The target was a DUF427 domain-containing protein: MKASWNGVVVAESDDTVLVEGNHYFPESALKREYFTFSNHKTMCPWKGQATYLSLLINGELNADAAWTYVDPKPEAEQIRGRVAFWKGVKVTE

The starting antibody Fv, numbered sequentially along each chain, was: VH: QVQLVQSGAEVKKPGASVKVSCKAFGYTFTDYDIHWVRQAPGQGLEWVGWIYPGNGDTNYAQKFQGRVTMTRDTSISTAYMELSRLRSDDTAVYYCARTKEGFASIDIWGQGTMVTVSS VL: DIQMTQSPSSVSASVGDRVTIACRASESIYNDLNWYQQRPGKAPQLLIYAALLLESGVPSRFSGSGSGTDFTLTINSLQPEDFATYYCQQQDWYTSTFGGGTKLEIK

Folding the sequences together gives this model.
């Protein structure tokens, strides 16, 4: 699986987990130089609290384009620390 | 518009506690972390911790663990930092500050509260 | 905890000079680095975030560069209002660390 935005591959792995139609990449698969921390948070009733990353590529920002569950609820243990994408990030393979 | 207004200066004796308030204006208080940063006279900035007013979650710098408590009252859009067992080296200006939307960076600072600890 | 080392601790310069200030992290922090300006008796103000992005209202003579462990703040043509103390800061979701500061003084 590859995640791409603005013509750039930002994550690549053959070890993704599919939950609710979202591919969750291992944290190690991120090209971390394209990401910056966001203070945005959301709550999922069964997964727990999500924290967000923004994409910053060649001076262009995609705010809150990725999320992760660093300390998920028990039902979501399989995606602990993995990263999923939205907001126009293309996930292909 | 967006601003943080802090309580006034405090003078305390060693061993006492101090509670500094930080009232938020012009934005949705529960949506942004509030950080606390202090600056001893003539010294640099030192991070104390943060509170997320949306749910009350906190994280403290290890140096302050066990002596600092951060709380909030969402009905009056106010965050608090309480520092206990004060020592003379806790003398500093204490700032509250809000994070920037879409980033973890601090962009809005309160005016600061001088806390003096002396016998 | 990540340690942030600023250099120099102070610098003297004249109006119109170009000044650079360095900040080094003890481990890679990628682009998670902010720069602040603090004038005497005032709260700090954000200048640069995400290593290189200029905060709204900050003059274009300020620029940030670097990634990973080594970062630089550059002021290309000093103005009288730029004489202040400058801090770098590492920040992630959970913790934050400031550098020791660099005092920029008029020569």
């Amino acid at each position: 699986m590859k995640a791409s935005w603005n013509g750039v591959v930002v994550a690549e792995s053959d070890d993704t987990v599919l939950v609710e139609g979202n591919h969750y990449f291992p944290e190690s698969a991120l090209k971390r130089e394209y990401f910056t921390f966001s203070n945005h948070k959301t709550m999922c009733p069964w997964k727990g609290q999500a924290t967000y990353l923004s994409l910053l590529i060649n001076g262009e920002l995609n705010a809150d384009a990725a999320w992760t569950y660093v300390d998920p609820k028990p039902e979501a243990e399989q995606i602990r620390g993995r990263v999923a994408f939205w907001k126009g990030v293309k996930v292909t393979e | 518009q967006v601003q943080l207004v802090q309580s006034g200066a405090e003078v305390k004796k060693p061993g006492a506690s101090v509670k500094v308030s930080c009232k938020a204006f012009g934005y949705t208080f529960t949506d942004y972390d509030i950080h606390w940063v202090r600056q001893a006279p003539g010294q640099g900035l030192e991070w104390v911790g943060w509170i997320y007013p949306g749910n009350g979650d906190t994280n403290y710098a290890q140096k302050f663990q066990g002596r600092v408590t951060m709380t909030r009252d969402t009905s009056i859009s106010t965050a608090y930092m309480e520092l206990s067992r004060l020592r003379s080296d806790d003398t500093a200006v204490y700032y509250c500050a809000r994070t920037k939307e879409g980033f973890a960076s601090i962009d809005i600072w309160g005016q600061g509260t001088m806390v003096t600890v002396s016998s | 905890d990540i340690q942030m080392t600023q250099s120099p601790s102070s610098v003297s310069a004249s109006v119109g000079d170009r000044v650079t200030i360095a900040c080094r992290a003890s481990e890679s922090i990628y682009n998670d680095l902010n720069w602040y300006q603090q004038r005497p008796g005032k709260a700090p103000q954000l200048l640069i975030y995400a290593a290189l992005l200029l905060e709204s209202g900050v003059p274009s003579r300020f620029s940030g560069s670097g990634s990973g462990t080594d970062f630089t703040l550059t002021i290309n043509s000093l103005q009288p209002e730029d004489f202040a103390t400058y801090y770098c800061q590492q920040q992630d979701w959970y913790t934050s660390t400031f550098g020791g500061g660099t005092k920029l003084e008029i020569k």

All structures and effects on binding described here were computed predictions, not laboratory measurements.

The first candidate, with arginine in place of VL Tyr30 and tryptophan in place of VL Tyr94, showed reduced predicted binding. Tyr30 had rested against target Arg32, so the arginine brought like charges together, and the salt bridge from VL Asp32 to Arg32 disappeared. Repulsion probably outweighed the added packing of Arg30 on target Phe37 and Trp94 on target Val70. The starting design remained the baseline.

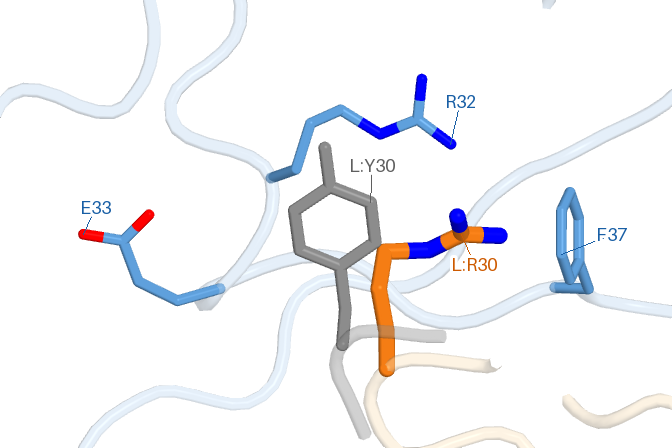
Arginine (orange) in place of VL Tyr30 (gray), with target Arg32, Glu33 and Phe37 (blue). Each close-up shows one of several predicted models, with close polar atoms joined by dashes; the text counts only contacts that most of the models share.

The candidate with valine in place of VL Ala50 and methionine in place of VL Trp93 was predicted to outbind the baseline, and replaced it. Valine packed against target Thr36 and Leu56, which alanine had scarcely reached. Methionine kept only target Phe37 from the tryptophan's broad footprint. Meanwhile, the backbone of VH Lys100, Gly102 and Phe103 formed new hydrogen bonds to target Asn39. These gains may have offset the lost packing.

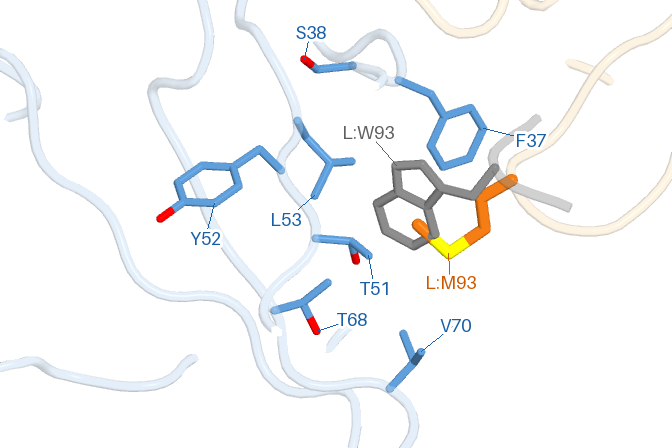
Methionine in place of VL Trp93, with target Phe37, Thr51, Tyr52 and Leu53.

Aspartate in place of both VH Glu101 and VH Gly102, with tyrosine in place of VL Met93, was expected to lower affinity sharply. Asp101 made no lasting contact, Asp102 approached the similarly charged target Asp64, and their loop, CDR-H3, lost backbone hydrogen bonds to target Phe37 and Asn39. Repulsion and the loss of glycine's flexibility plausibly cost more than Tyr93 gained by reaching target Thr51 and Val70.

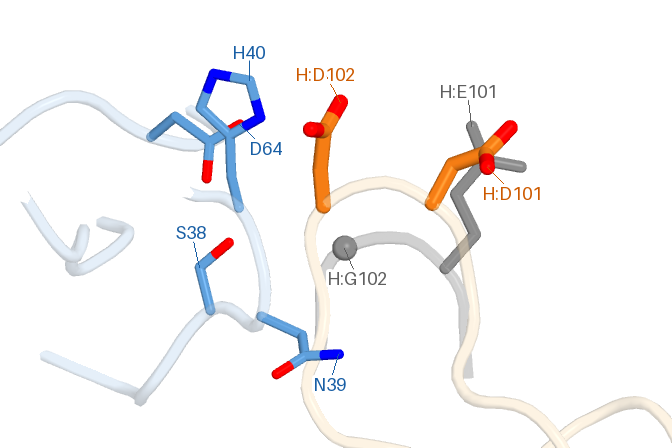
Aspartates in place of VH Glu101 and Gly102, with target Ser38, Asn39, His40 and Asp64.

Relative to the baseline, glutamate in place of VH Thr99 and tryptophan in place of VL Met93 made the modelled interaction weaker. Glutamate bonded to and packed against target Asn39, as threonine had. Tryptophan recovered its broad footprint, including hydrogen bonds to the backbone of target Ser38 and Tyr52. These apparently favorable contacts did not explain the decline.

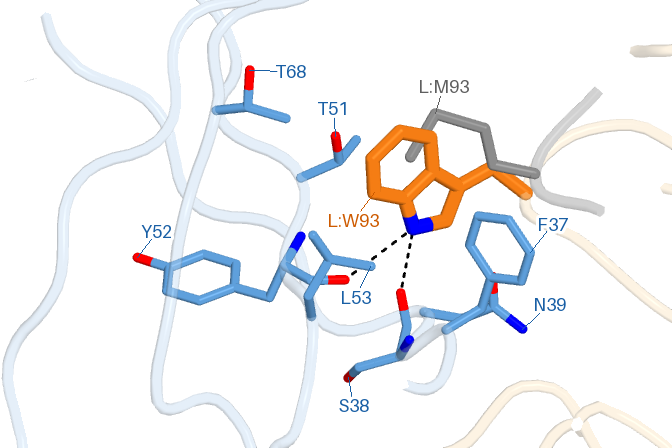
Tryptophan in place of VL Met93, with target Phe37, Ser38, Tyr52 and Leu53.

In the next candidate, leucine in place of VH Phe103 and phenylalanine in place of VL Tyr30 reduced predicted binding. Both positions kept their packing partners, target Leu61 and Arg32 respectively. However, the backbone of VH Lys100 and Gly102 released target Asn39, while CDR-H3 formed bonds to target Ser38 and Ser54, possibly a less favorable arrangement.

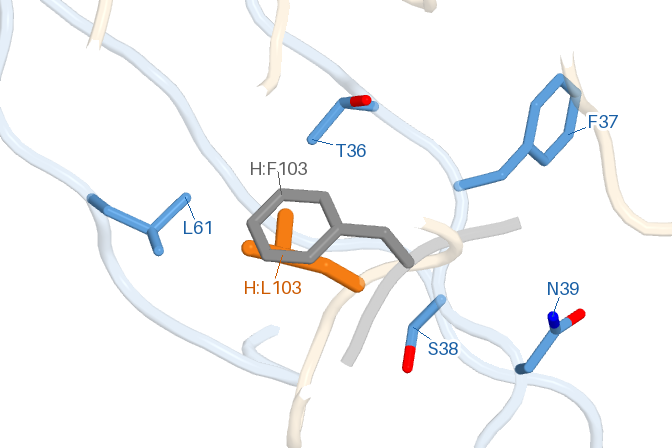
Leucine in place of VH Phe103, with target Ser38, Asn39 and Leu61.

The candidate with tyrosine in place of VH Phe103 and aspartate in place of VL Tyr30 fell far below the baseline in predicted binding. The original rings had lain against target Leu61 and Arg32. Their replacements could not be positioned reliably, so no structural explanation could be drawn.

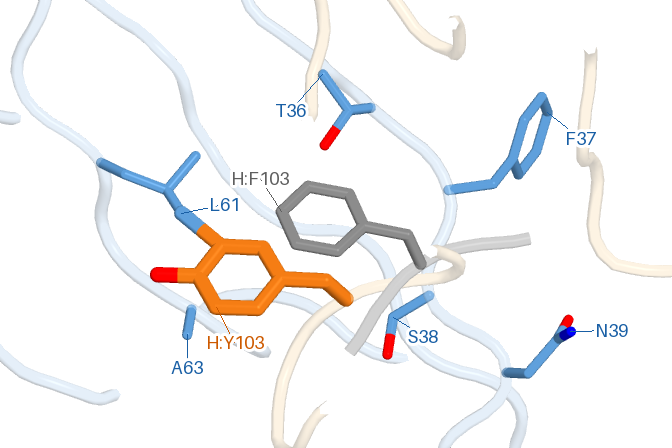
Tyrosine in place of VH Phe103, with target Asn39, Leu61 and Ala63.

Glutamate in place of VH Thr99, valine in place of VH Ala104 and tryptophan in place of VL Met93 were together expected to raise affinity, and all entered the baseline. Glu99 bonded to target Asn39, and Trp93 spread across target Phe37, Thr51, Tyr52, Leu53 and Thr68. Position 104 exchanged a backbone hydrogen bond with target Phe37 for packing against Phe37 and Asn39. Only this valine distinguished the design from the fourth candidate, so it made the difference in this background, probably by filling space that alanine left open.

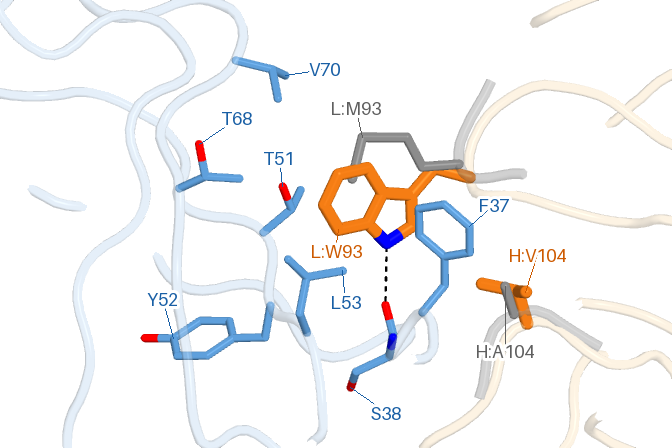
Tryptophan in place of VL Met93 and valine in place of VH Ala104, with target Phe37, Ser38 and Tyr52.

Against this baseline, alanine in place of VL Val50 and phenylalanine in place of VL Trp93 made the computed interaction much weaker. Alanine only grazed target Leu56, where valine had packed. Phenylalanine retained target Phe37 and Thr51 but lost Tyr52, Leu53, Thr68 and the hydrogen bond to the Ser38 backbone, consistent with a smaller ring lacking the indole NH donor.

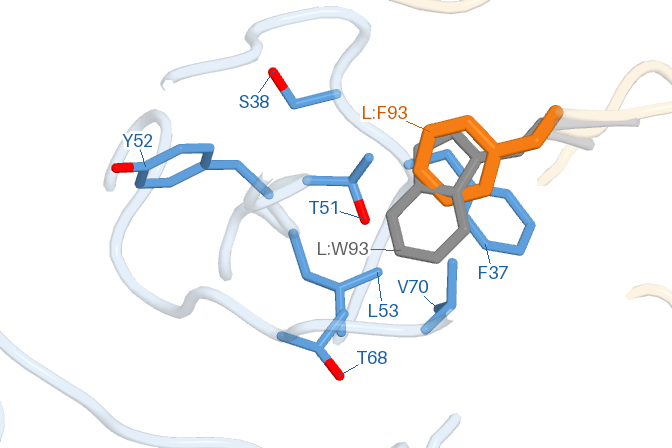
Phenylalanine in place of VL Trp93, with target Phe37, Ser38, Thr51 and Thr68.

In another candidate, phenylalanine in place of VL Asn31 and tyrosine in place of VL Trp93 reduced predicted binding. Phe31 reached target Leu56, whereas asparagine had made only glancing contacts. Tyr93, however, held only target Phe37, and the salt bridge from VH Asp33 to target Lys41 was lost. Tyrosine's hydroxyl apparently could not substitute for the indole NH.

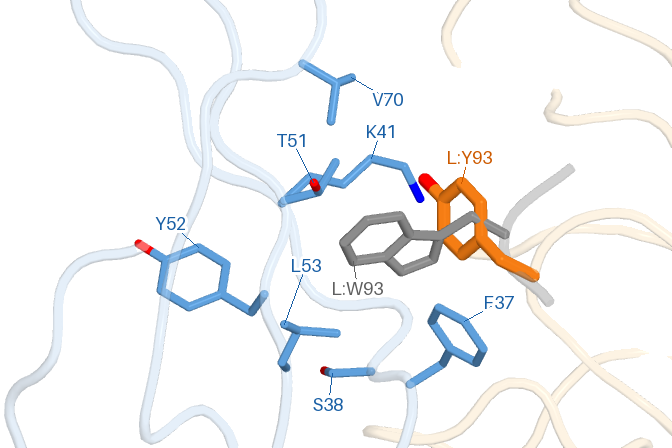
Tyrosine in place of VL Trp93, with target Phe37, Ser38, Lys41 and Thr51.

The candidate with alanine in place of VL Val50 and isoleucine in place of VL Leu52 roughly matched the baseline in predicted binding and was not retained. Position 50 largely withdrew from target Leu56, while the previously unengaged position 52 now packed against it. One hydrophobic contact may have compensated for the other.

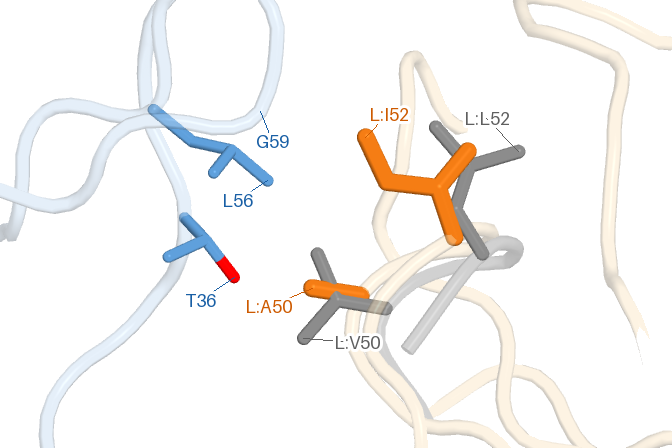
Alanine in place of VL Val50 and isoleucine in place of VL Leu52, with target Thr36, Leu56 and Gly59.

Methionine in place of VL Gln91 and phenylalanine in place of VL Trp93 were expected to lower affinity greatly. Met91 gave up glutamine's marginal contact with target Phe37. Phe93 touched only target Phe37 and Ser38, without tryptophan's hydrogen bond, and VH Val104 parted from target Asn39. The smaller ring was again a likely contributor, although it was not tested alone.

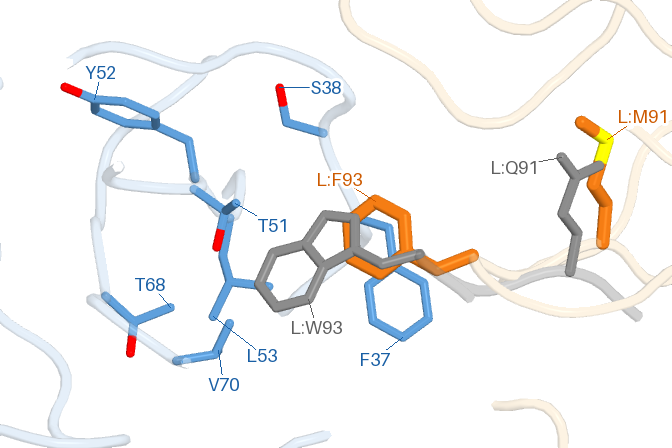
Methionine in place of VL Gln91 and phenylalanine in place of VL Trp93, with target Phe37, Ser38 and Tyr52.

Compared with the baseline, glutamate in place of VH Tyr52, serine in place of VL Asn31 and tyrosine in place of VL Trp93 weakened the modelled interaction. Glu52 replaced packing on target Lys41 with a salt bridge, but VH Asp33 lost its own bridge to that lysine, suggesting little net gain. Ser31 had no stable partner, and position 93 again contracted to target Phe37 alone.

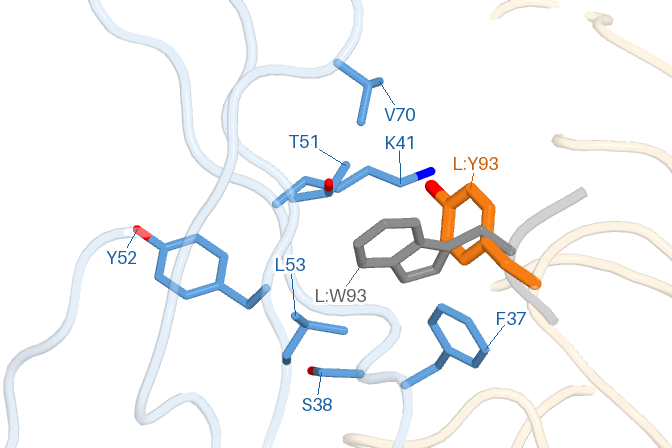
Tyrosine in place of VL Trp93, with target Phe37, Lys41, Tyr52 and Leu53.

In the following candidate, glutamine in place of VH Asp33 and alanine in place of VH Asp107 boosted predicted binding, and both were carried forward. Gln33 merely brushed target Lys41, giving up the salt bridge, and position 107 had no persistent contact before or after. VL Val50 regained target Thr36, but the contacts did not readily explain the improvement.

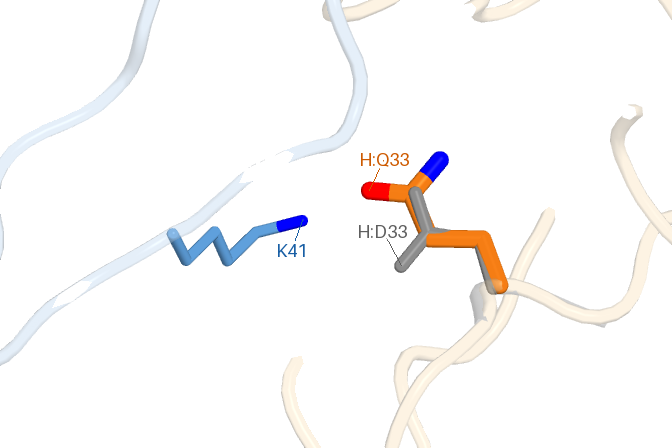
Glutamine in place of VH Asp33, with target Lys41.

The candidate with asparagine in place of VH Glu99 and serine in place of VH Val104 was predicted to underperform the new baseline by a wide margin. Asn99 touched target Asn39 without glutamate's hydrogen bond. Ser104 gained a backbone bond with target Phe37 but no longer packed against Asn39, which also lost its bonds to VH Lys100, Gly102 and Phe103. This general loosening around Asn39 probably accounted for the decline.

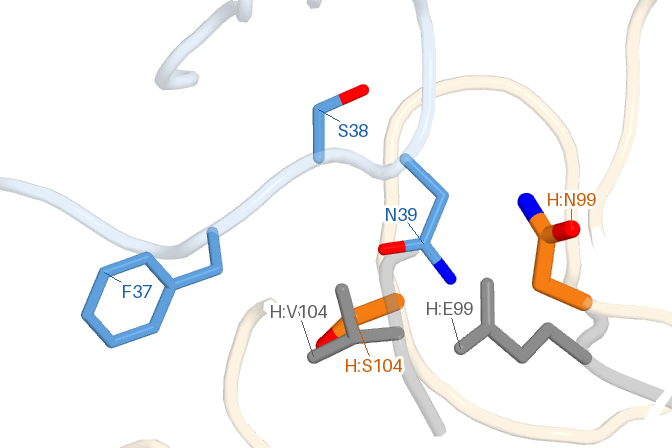
Asparagine in place of VH Glu99 and serine in place of VH Val104, with target Phe37, Ser38 and Asn39.

Aspartate in place of VH Gly102, phenylalanine in place of VL Tyr30 and histidine in place of VL Asn31 were expected to lower affinity. Asp102 added a backbone bond to target Ser38 but again sat near target Asp64. Phe30 preserved tyrosine's packing. Asn31 had bonded to the backbone of target Glu33 and Phe35, whereas histidine held only Glu33. Either repulsion or the missing bond could have contributed.

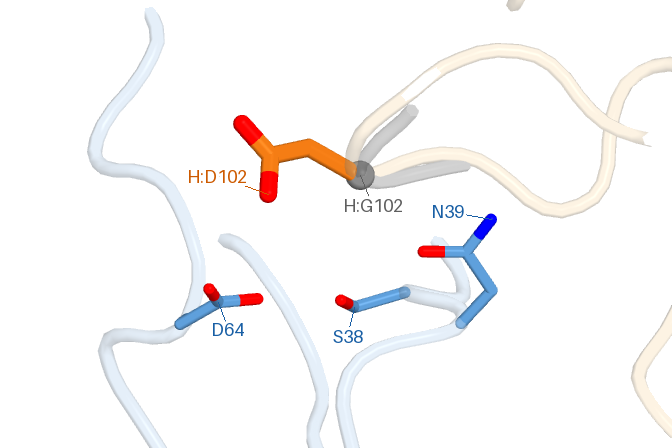
Aspartate in place of VH Gly102, with target Ser38, Asn39 and Asp64.

The best design overall was the thirteenth candidate, carrying VH Gln33, Glu99, Val104 and Ala107 and VL Val50. Its interface was modelled confidently, and its predicted binding far exceeded that of the starting design.

Its sequence was: VH: QVQLVQSGAEVKKPGASVKVSCKAFGYTFTDYQIHWVRQAPGQGLEWVGWIYPGNGDTNYAQKFQGRVTMTRDTSISTAYMELSRLRSDDTAVYYCAREKEGFVSIAIWGQGTMVTVSS VL: DIQMTQSPSSVSASVGDRVTIACRASESIYNDLNWYQQRPGKAPQLLIYVALLLESGVPSRFSGSGSGTDFTLTINSLQPEDFATYYCQQQDWYTSTFGGGTKLEIK

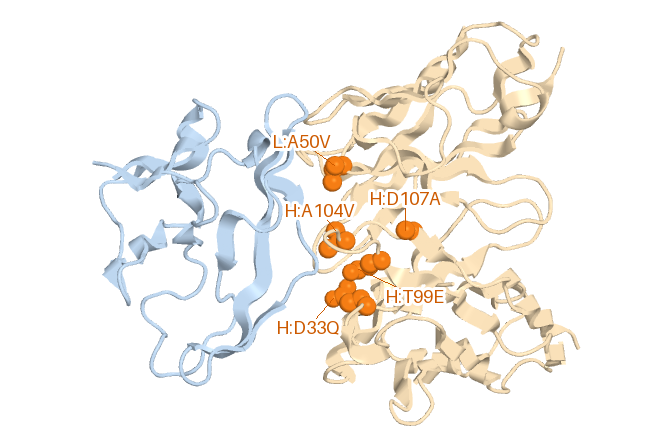
The final complex, with the target pale blue, the binder pale orange and side chains differing from the start as orange spheres.

Taken together, the predictions favored a binder centered on target Phe37 and Asn39. CDR-H3 held Asn39 through a hydrogen-bond acceptor, VH Glu99, and the backbone of VH Lys100, Gly102 and Phe103, while the Phe103 ring met target Leu61. A compact, branched hydrophobic residue at VH 104 covered both Phe37 and Asn39 and was the most directly supported gain. Alongside that valine, VL 93 was best served by tryptophan, which combined broad packing with a bond to the target Ser38 backbone, although methionine had featured in an earlier improvement. The preferred periphery placed an aliphatic side chain from VL 50 or 52 against target Leu56, VL Tyr30 against target Arg32, and VL Asn31 along the target backbone. A salt bridge to target Lys41 appeared dispensable.

The predictions disfavored positive charge near target Arg32, negative charge near target Asp64, phenylalanine or tyrosine at VL 93, and changes that loosened the hold on target Asn39. Because these mutations came in combination with others, each caution remained an inference.